# Substitutions in a nanobody against a four helix bundle protein

The target was a four helix bundle protein from the Microgenomates group: MERSSSAVIDAIAEAYSSYYFNDKIKILYSGRREAGETQSHIRKLEGKGYINNEKANEVILEYEGLIRGINAFINDLKKQRESKKDKGV

The starting nanobody, numbered sequentially along its chain, was: QVKLEESGGGLVQAGRSLRLSCAASEHIFSIFIMGWFRQAPGKERESVAVIIPRTGRTSYADSVKGRFTISRDNAKKTLYLQMNSLKPEDTAVYYCAAVRNEENAEPSWGQGTQVTVSS

Predicted starting complex, target first:
Amino acid sequence: MERSSSAVIDAIAEAYSSYYFNDKIKILYSGRREAGETQSHIRKLEGKGYINNEKANEVILEYEGLIRGINAFINDLKKQRESKKDKGV
Amino acid sequence: QVKLEESGGGLVQAGRSLRLSCAASEHIFSIFIMGWFRQAPGKERESVAVIIPRTGRTSYADSVKGRFTISRDNAKKTLYLQMNSLKPEDTAVYYCAAVRNEENAEPSWGQGTQVTVSS
């Protein structure tokens, strides 16, 4: 199912359409949570024999990369938020 | 840190097209996520399109769906944004962003390229 990887990059796109930093970060945390849930689901499908070990590992690694990417954007937004607080904005 | 250089911006009439390029200093397989973002004067930076370079999966802001296409050429280390049916509200500085394939990476941002769409 490809919908979950789309949900992750949709979260990045949606977060940057929100106005408030806290809302942007909440959207990104939600996307990160979905990526982790997808990894768990992939492991269950592998265990039931719906996908082989090689395919499961490929997808798990893809989602690890997405999680690191989301974390990078979360950290960047947190830095921007702190910078604007210091300037009284 | 990935060095990113945007090009292809300019002044264009509404309804016309532009193609933006973003040259990356590192091979695409070193990059987890790339995207195009834009910022108009007096507004917050907003997303335009995001891509997973390894798989080619994409996501678009609602305001550009059906008009803009993000793509990449892994061999050329280049990200593209094809912008069709341009509107005056697309006027902004367009930024390329990338997150490297490493622990605790931060997004790298280009310096931006101006796109101005006249009526």
């Amino acid at each position: 199912m490809e919908r979950s990887s789309s949900a992750v990059i949709d979260a990045i796109a949606e977060a940057y359409s929100s106005y408030y930093f806290n809302d942007k970060i909440k959207i990104l945390y939600s996307g990160r949570r979905e990526a982790g849930e997808t990894q768990s689901h992939i492991r269950k499908l592998e265990g039931k024999g719906y996908i082989n070990n090689e395919k499961a590992n490929e997808v798990i690694l893809e989602y690890e990369g997405l999680i690191r990417g989301i974390n990078a954007f979360i950290n960047d937004l947190k830095k921007q938020r702190e910078s604007k607080k210091d300037k009284g904005v | 840190q990935v060095k990113l250089e945007e090009s292809g911006g300019g002044l264009v009439q509404a309804g016309r097209s532009l193609r933006l390029s973003c040259a990356a200093s590192e091979h695409i397989f070193s990059i987890f996520i790339m995207g195009w973002f834009r910022q108009a004067p007096g507004k917050e930076r907003e997303s335009v399109a995001v891509i997973i370079p390894r798989t080619g999966r994409t996501s678009y802001a609602d305001s550009v769906k059906g008009r803009f296409t993000i793509s990449r050429d892994n061999a050329k280390k280049t990200l593209y944004l094809q912008m069709n049916s341009l509107k005056p509200e697309d006027t902004a500085v367009y930024y390329c962003a990338a997150v490297r394939n490493e622990e605790n990476a931060e997004p790298s941002w280009g310096q931006g390229t101006q796109v101005t769409v006249s009526s």

All structures and binding effects described here were computed rather than measured.

## N104D

Grafting N104D onto the starting design improved its predicted grip on the target, and this candidate became the current lead. Neither asparagine nor aspartate at this CDR3 position made steady contact, so any benefit was probably indirect. Elsewhere, binder S47 gained a hydrogen bond to target S17, while binder E44 and V50 gained packing against target K84 and A13, respectively.

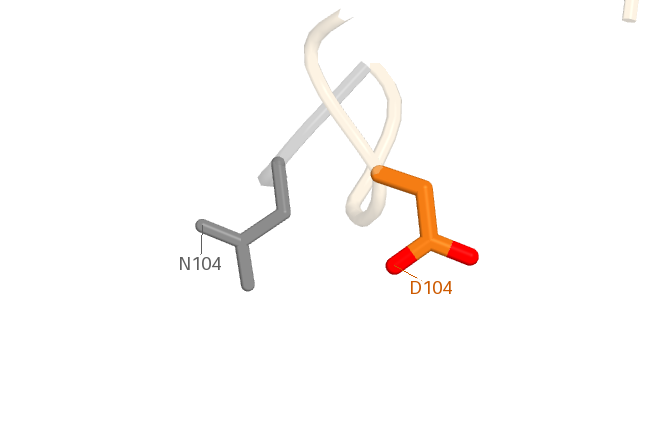
N104D, in the close-up colours of gray for old side chains, orange for new and blue for target residues, none of which lies near enough to appear here. The close-ups each come from a single predicted structure, whose polar contacts are dashed; the discussion ignores those that don't recur across predictions.

## N101D and A105S

With N101D and A105S in CDR3, predicted affinity stayed about level with the current lead, which was kept. N101 had grazed target R68, but D101 made no lasting contact despite its complementary charge. Position 105 kept its hydrogen bond to target N75, a backbone interaction available to either residue.

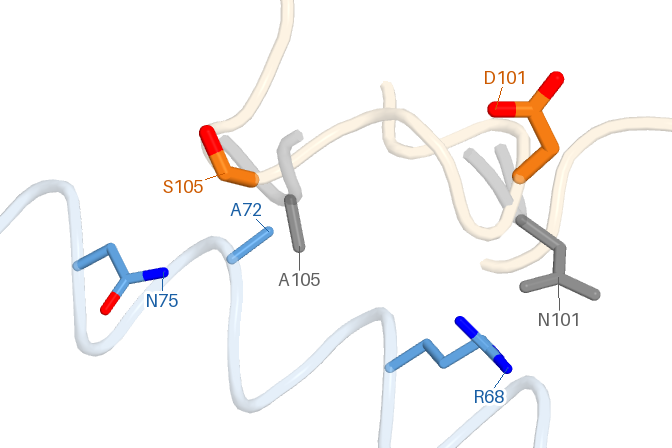
N101D and A105S with target R68, A72 and N75.

## R57I and P107G

In simulations, the candidate carrying R57I and P107G was predicted to bind far less favorably than the current lead and was dropped. R57 in CDR2 had hydrogen-bonded to target S6, and P107 in CDR3 had rested against target A72, F73 and D76. Isoleucine cannot form that side-chain bond, and glycine offers little packing surface. However, no reliable bound arrangement emerged, and the two effects could not be separated.

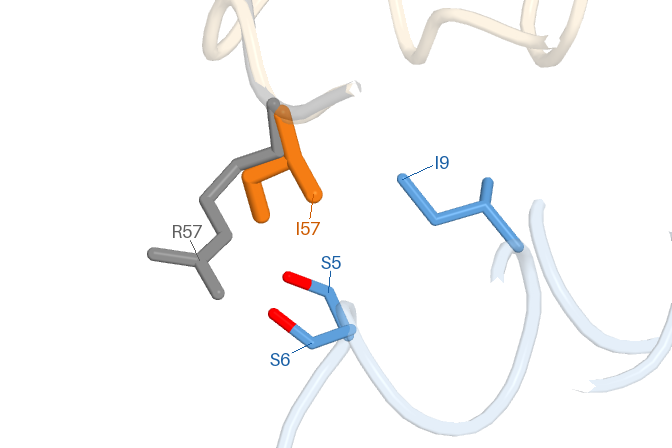
R57I, superimposed on the lead's pose, with target S5, S6 and I9.

## N101L

For N101L, the prediction was weaker binding than the current lead, which stayed in place. The leucine formed a backbone hydrogen bond to target R68, but binder R54 lost its salt bridge to target E62, while binder R57 gained one to target E2. These exchanges did not clearly explain the decline.

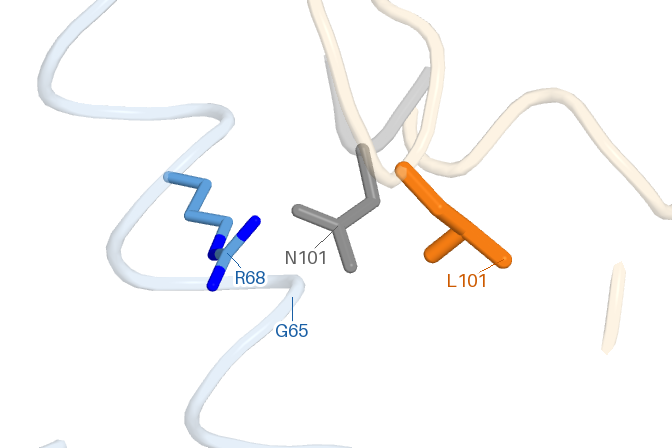
N101L with target G65 and R68.

## P107L

The substitution P107L brought a predicted improvement in binding and became part of the current lead. Leucine covered the same target residues as proline: A72, F73 and D76. Its longer, flexible hydrocarbon side chain may have fitted this largely nonpolar patch better. Among other shifts, binder I33 moved its packing from target L66 to F73, and binder A105 lost its backbone bond to target N75.

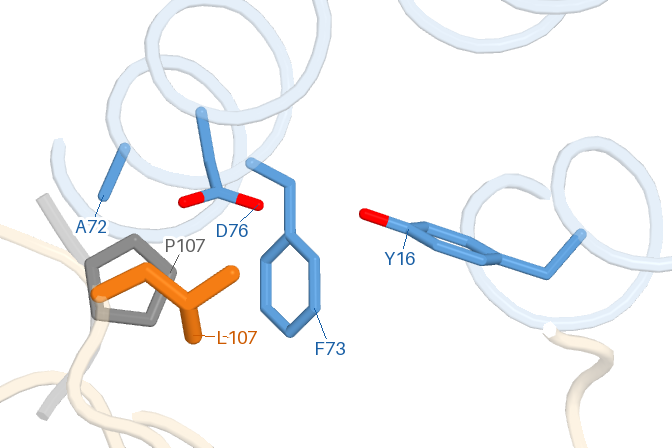
P107L with target Y16, A72, F73 and D76.

## E102W

Placing E102W on the current lead left its predicted grip essentially unchanged, and the substitution was not kept. The CDR3 glutamate had only brushed target R68, whereas tryptophan made a backbone hydrogen bond to it. Binder I33 and A105 also gained packing, but the added contacts brought no evident advantage.

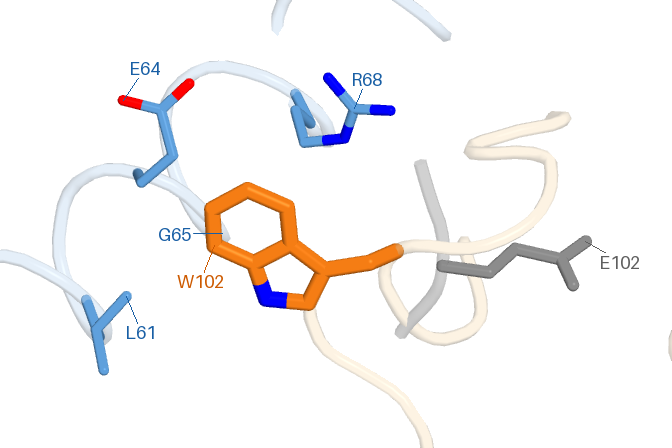
E102W with target L61, E64, G65 and R68.

## I33L and E103R

Predicted affinity fell below that of the current lead with I33L and E103R, so both were discarded. I33 in CDR1 had packed against target I12, G69 and F73, but leucine retained only G69. Binder S47 also lost its backbone bond to target Y16. Position 103 in CDR3 remained at the fringe of target R68, now with a like charge. Poorer packing or charge repulsion could each have contributed.

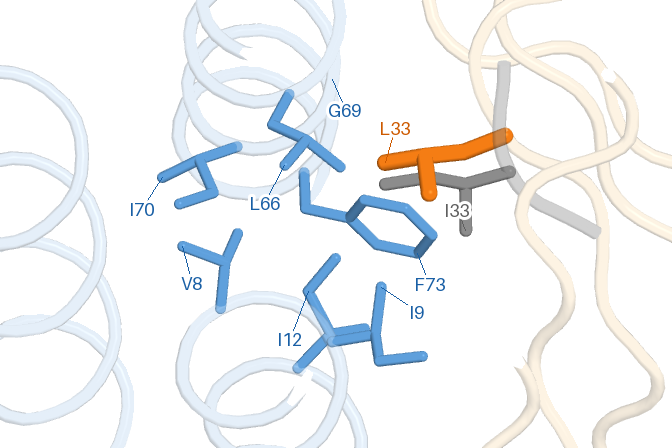
I33L with target residues including I12, L66, G69 and F73.

## T55I and R57Y

In the modelled complex, the T55I and R57Y candidate was expected to bind far less favorably than the current lead and was set aside. Position 55 in CDR2 made only glancing contact before and after. R57 had supplied a salt bridge to target E2 and a hydrogen bond to target S5, whereas tyrosine merely packed against S5. Losing those polar interactions was a plausible cause, although the arginine was not replaced in isolation.

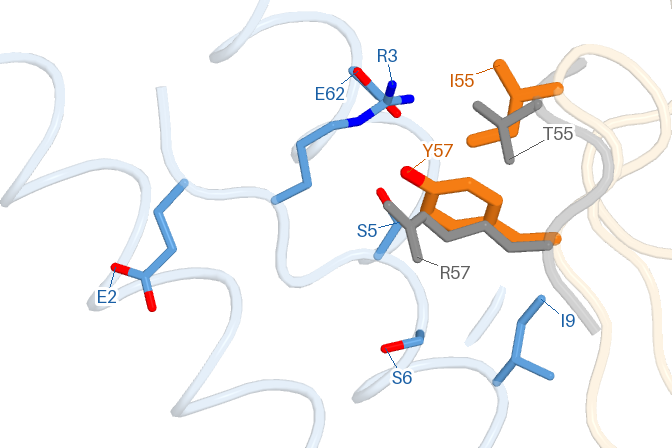
T55I and R57Y with target residues including E2, S5, S6 and E62.

## E103G

For E103G, binding was predicted to match the current lead, which was retained. Glutamate and glycine both made only marginal contact with target R68. The tolerance of complete side-chain removal suggested that this CDR3 glutamate contributed little in that design.

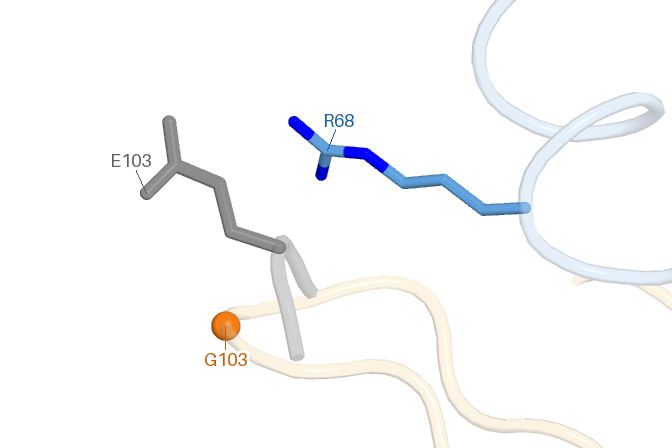
E103G with target R68.

## L107S

The substitution L107S produced a steep predicted decline in binding and was not adopted. Leucine had covered target A72, F73 and D76, but with serine no bound arrangement could be assigned with confidence. A small polar side chain probably could not replace the hydrophobic packing.

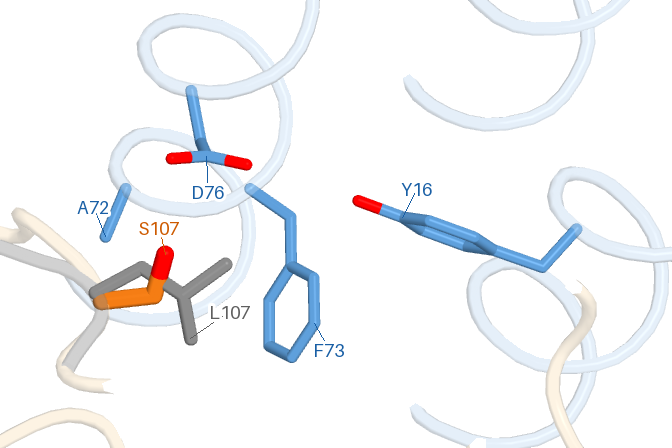
L107S, superimposed on the lead's pose, with target Y16, A72, F73 and D76.

## F32W and L107V

Introducing F32W and L107V left the predicted grip about the same, and the current lead stood. In CDR1, tryptophan kept the phenylalanine's contact with target G65 but lost that with R68. V107 preserved the packing on target A72, F73 and D76, suggesting that a smaller aliphatic residue could serve, although the substitutions might have offset each other.

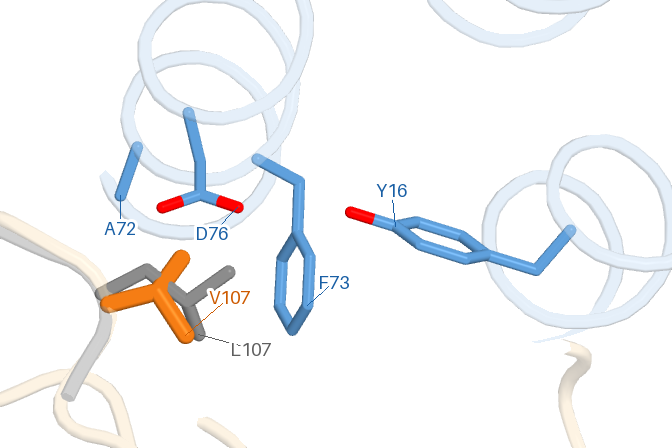
L107V with target Y16, A72, F73 and D76.

## L107Y

With L107Y, predicted affinity dropped far below that of the current lead, so leucine stayed. The model gave no dependable placement for this candidate. Since proline, leucine and valine had all fitted against target A72, F73 and D76, the rigid, hydroxyl-bearing ring was probably too bulky or too polar for the site.

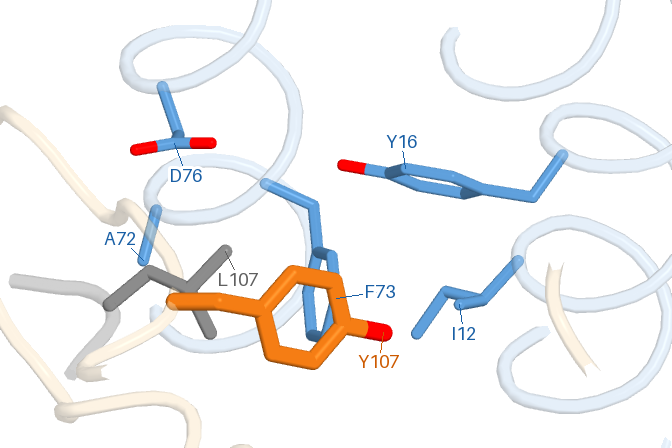
L107Y, superimposed on the lead's pose, with target I12, Y16, A72, F73 and D76.

## F32Y and R100K

In simulations, the F32Y and R100K candidate was predicted to bind more favorably than the current lead and replaced it. Y32 kept the packing on target G65 and R68 and added a hydrogen bond to R68. Position 100 in CDR3 had no persistent contact as either arginine or lysine. The new bond offered a possible explanation, but neither substitution could be credited alone.

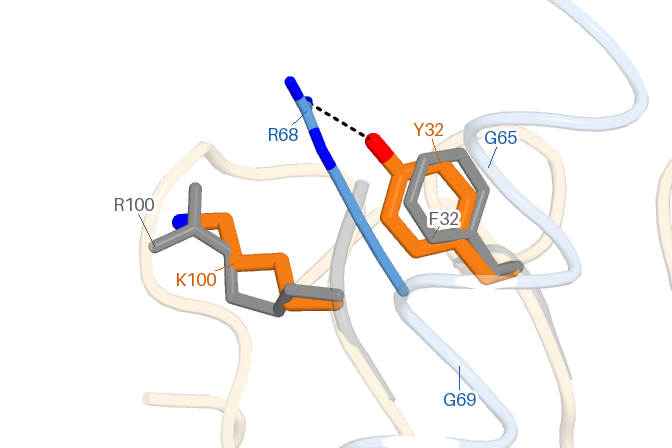
F32Y and R100K with target G65, R68 and G69.

## E102T

For E102T, the prediction was essentially unchanged binding, and the current lead remained. Threonine, like glutamate, only skimmed target R68. Together with the tryptophan result, this suggested that position 102 was indifferent to considerable changes in size and charge.

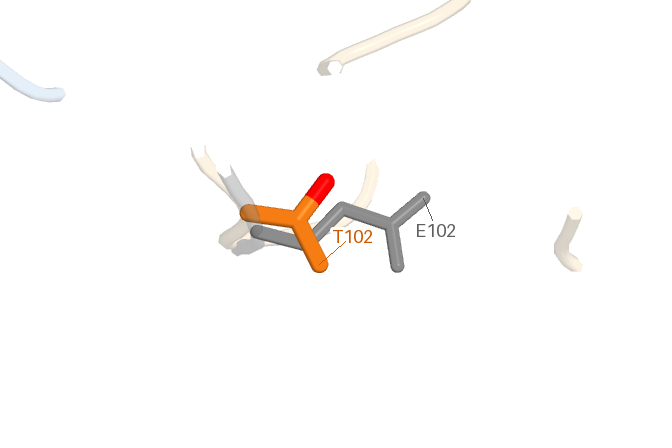
E102T, with no target residue near enough to be drawn.

## Y32V

The substitution Y32V gave a predicted improvement in binding, and the candidate became the current lead. Valine gave up the tyrosine's packing and hydrogen bond with target R68 and settled against target G65 and L66. Meanwhile, binder N101 gained a hydrogen bond to R68, and binder E106 formed a salt bridge with target K79. An aromatic ring was evidently dispensable, and the compact side chain may have let the loops seat better.

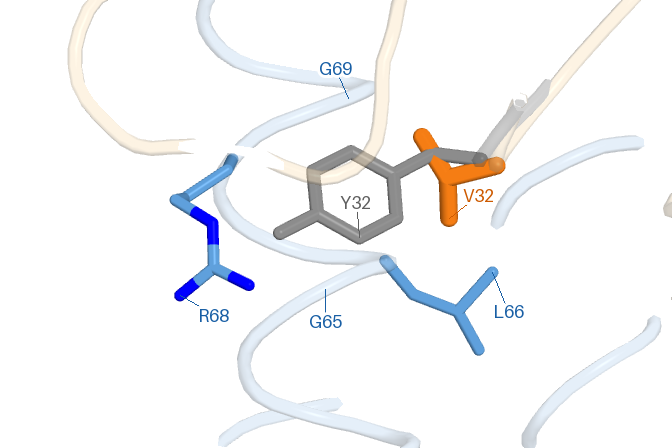
Y32V with target G65, L66, R68 and G69.

## L107G

Grafting L107G onto the current lead sharply loosened its predicted grip, and the substitution was rejected. No trustworthy bound arrangement was obtained. Glycine removed the side chain that had covered target A72, F73 and D76, and may also have made CDR3 more flexible. This result suggested that P107G could have sufficed to cause the earlier decline seen alongside R57I.

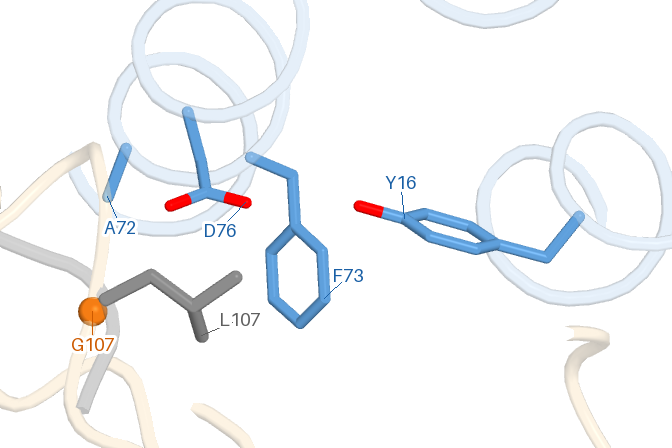
L107G, superimposed on the lead's pose, with target Y16, A72, F73 and D76.

## I52F

Predicted affinity diminished with I52F, and the current lead was kept. The CDR2 isoleucine had packed against target S5, I9 and L66, and phenylalanine exchanged S5 for V8. Some packing appeared elsewhere, but binder F37 lost target I12 and binder S47 lost its hydrogen bond to target S17. The larger ring may have nudged the framework away from its preferred fit.

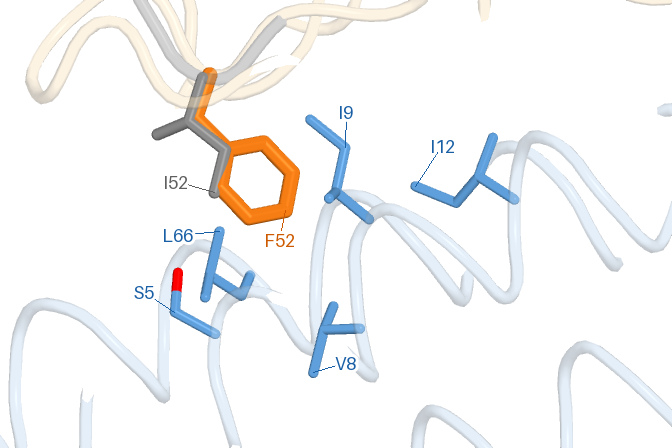
I52F with target S5, V8, I9, I12 and L66.

## What the predictions favor

The best design carried F32V, R100K, N104D and P107L, and was predicted to bind far better than the starting nanobody, with a confidently modelled interface.

Its sequence was: QVKLEESGGGLVQAGRSLRLSCAASEHIFSIVIMGWFRQAPGKERESVAVIIPRTGRTSYADSVKGRFTISRDNAKKTLYLQMNSLKPEDTAVYYCAAVKNEEDAELSWGQGTQVTVSS

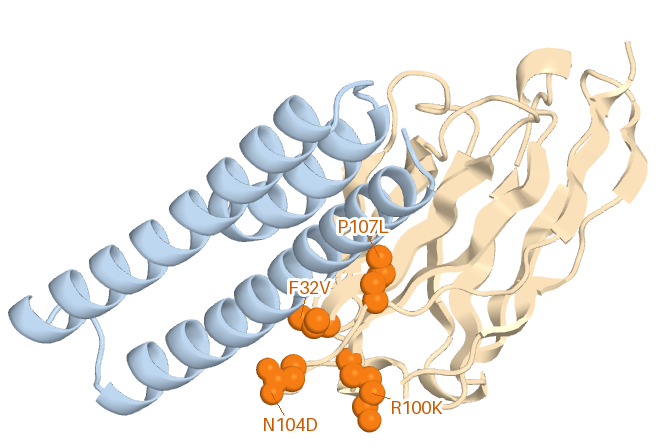
The whole final complex, with the target in pale blue, the binder in pale orange and side chains that differ from the start as orange spheres.

The predictions favored compact hydrophobic side chains against the target's helices. Binder position 107 was especially sensitive: leucine suited target A72, F73 and D76, valine appeared tolerable, and glycine, serine and tyrosine were strongly disfavored. Valine was preferred at binder position 32, against target G65 and L66, and isoleucine over phenylalanine at 52, against target I9 and L66. Keeping binder I33 also looked prudent, though its replacement was tested only in a pair. Binder F37, V50 and V99 completed this nonpolar surface but were never varied.

Polar contacts accompanied that packing. Binder R57, which met target E2, S5 and S6, appeared worth preserving, again on evidence from paired substitutions. Binder N101 bonded to target R68, and leucine there was disfavored. The unvaried binder residues S47, S59, E106 and W109 bonded to target S17, D10, K79 and D76, respectively. Binder positions 102 and 103 tolerated the single substitutions tried but offered no predicted gain. Overall, the models favored well-fitted aliphatic packing with these polar contacts intact, and gave no reward for added aromatic bulk.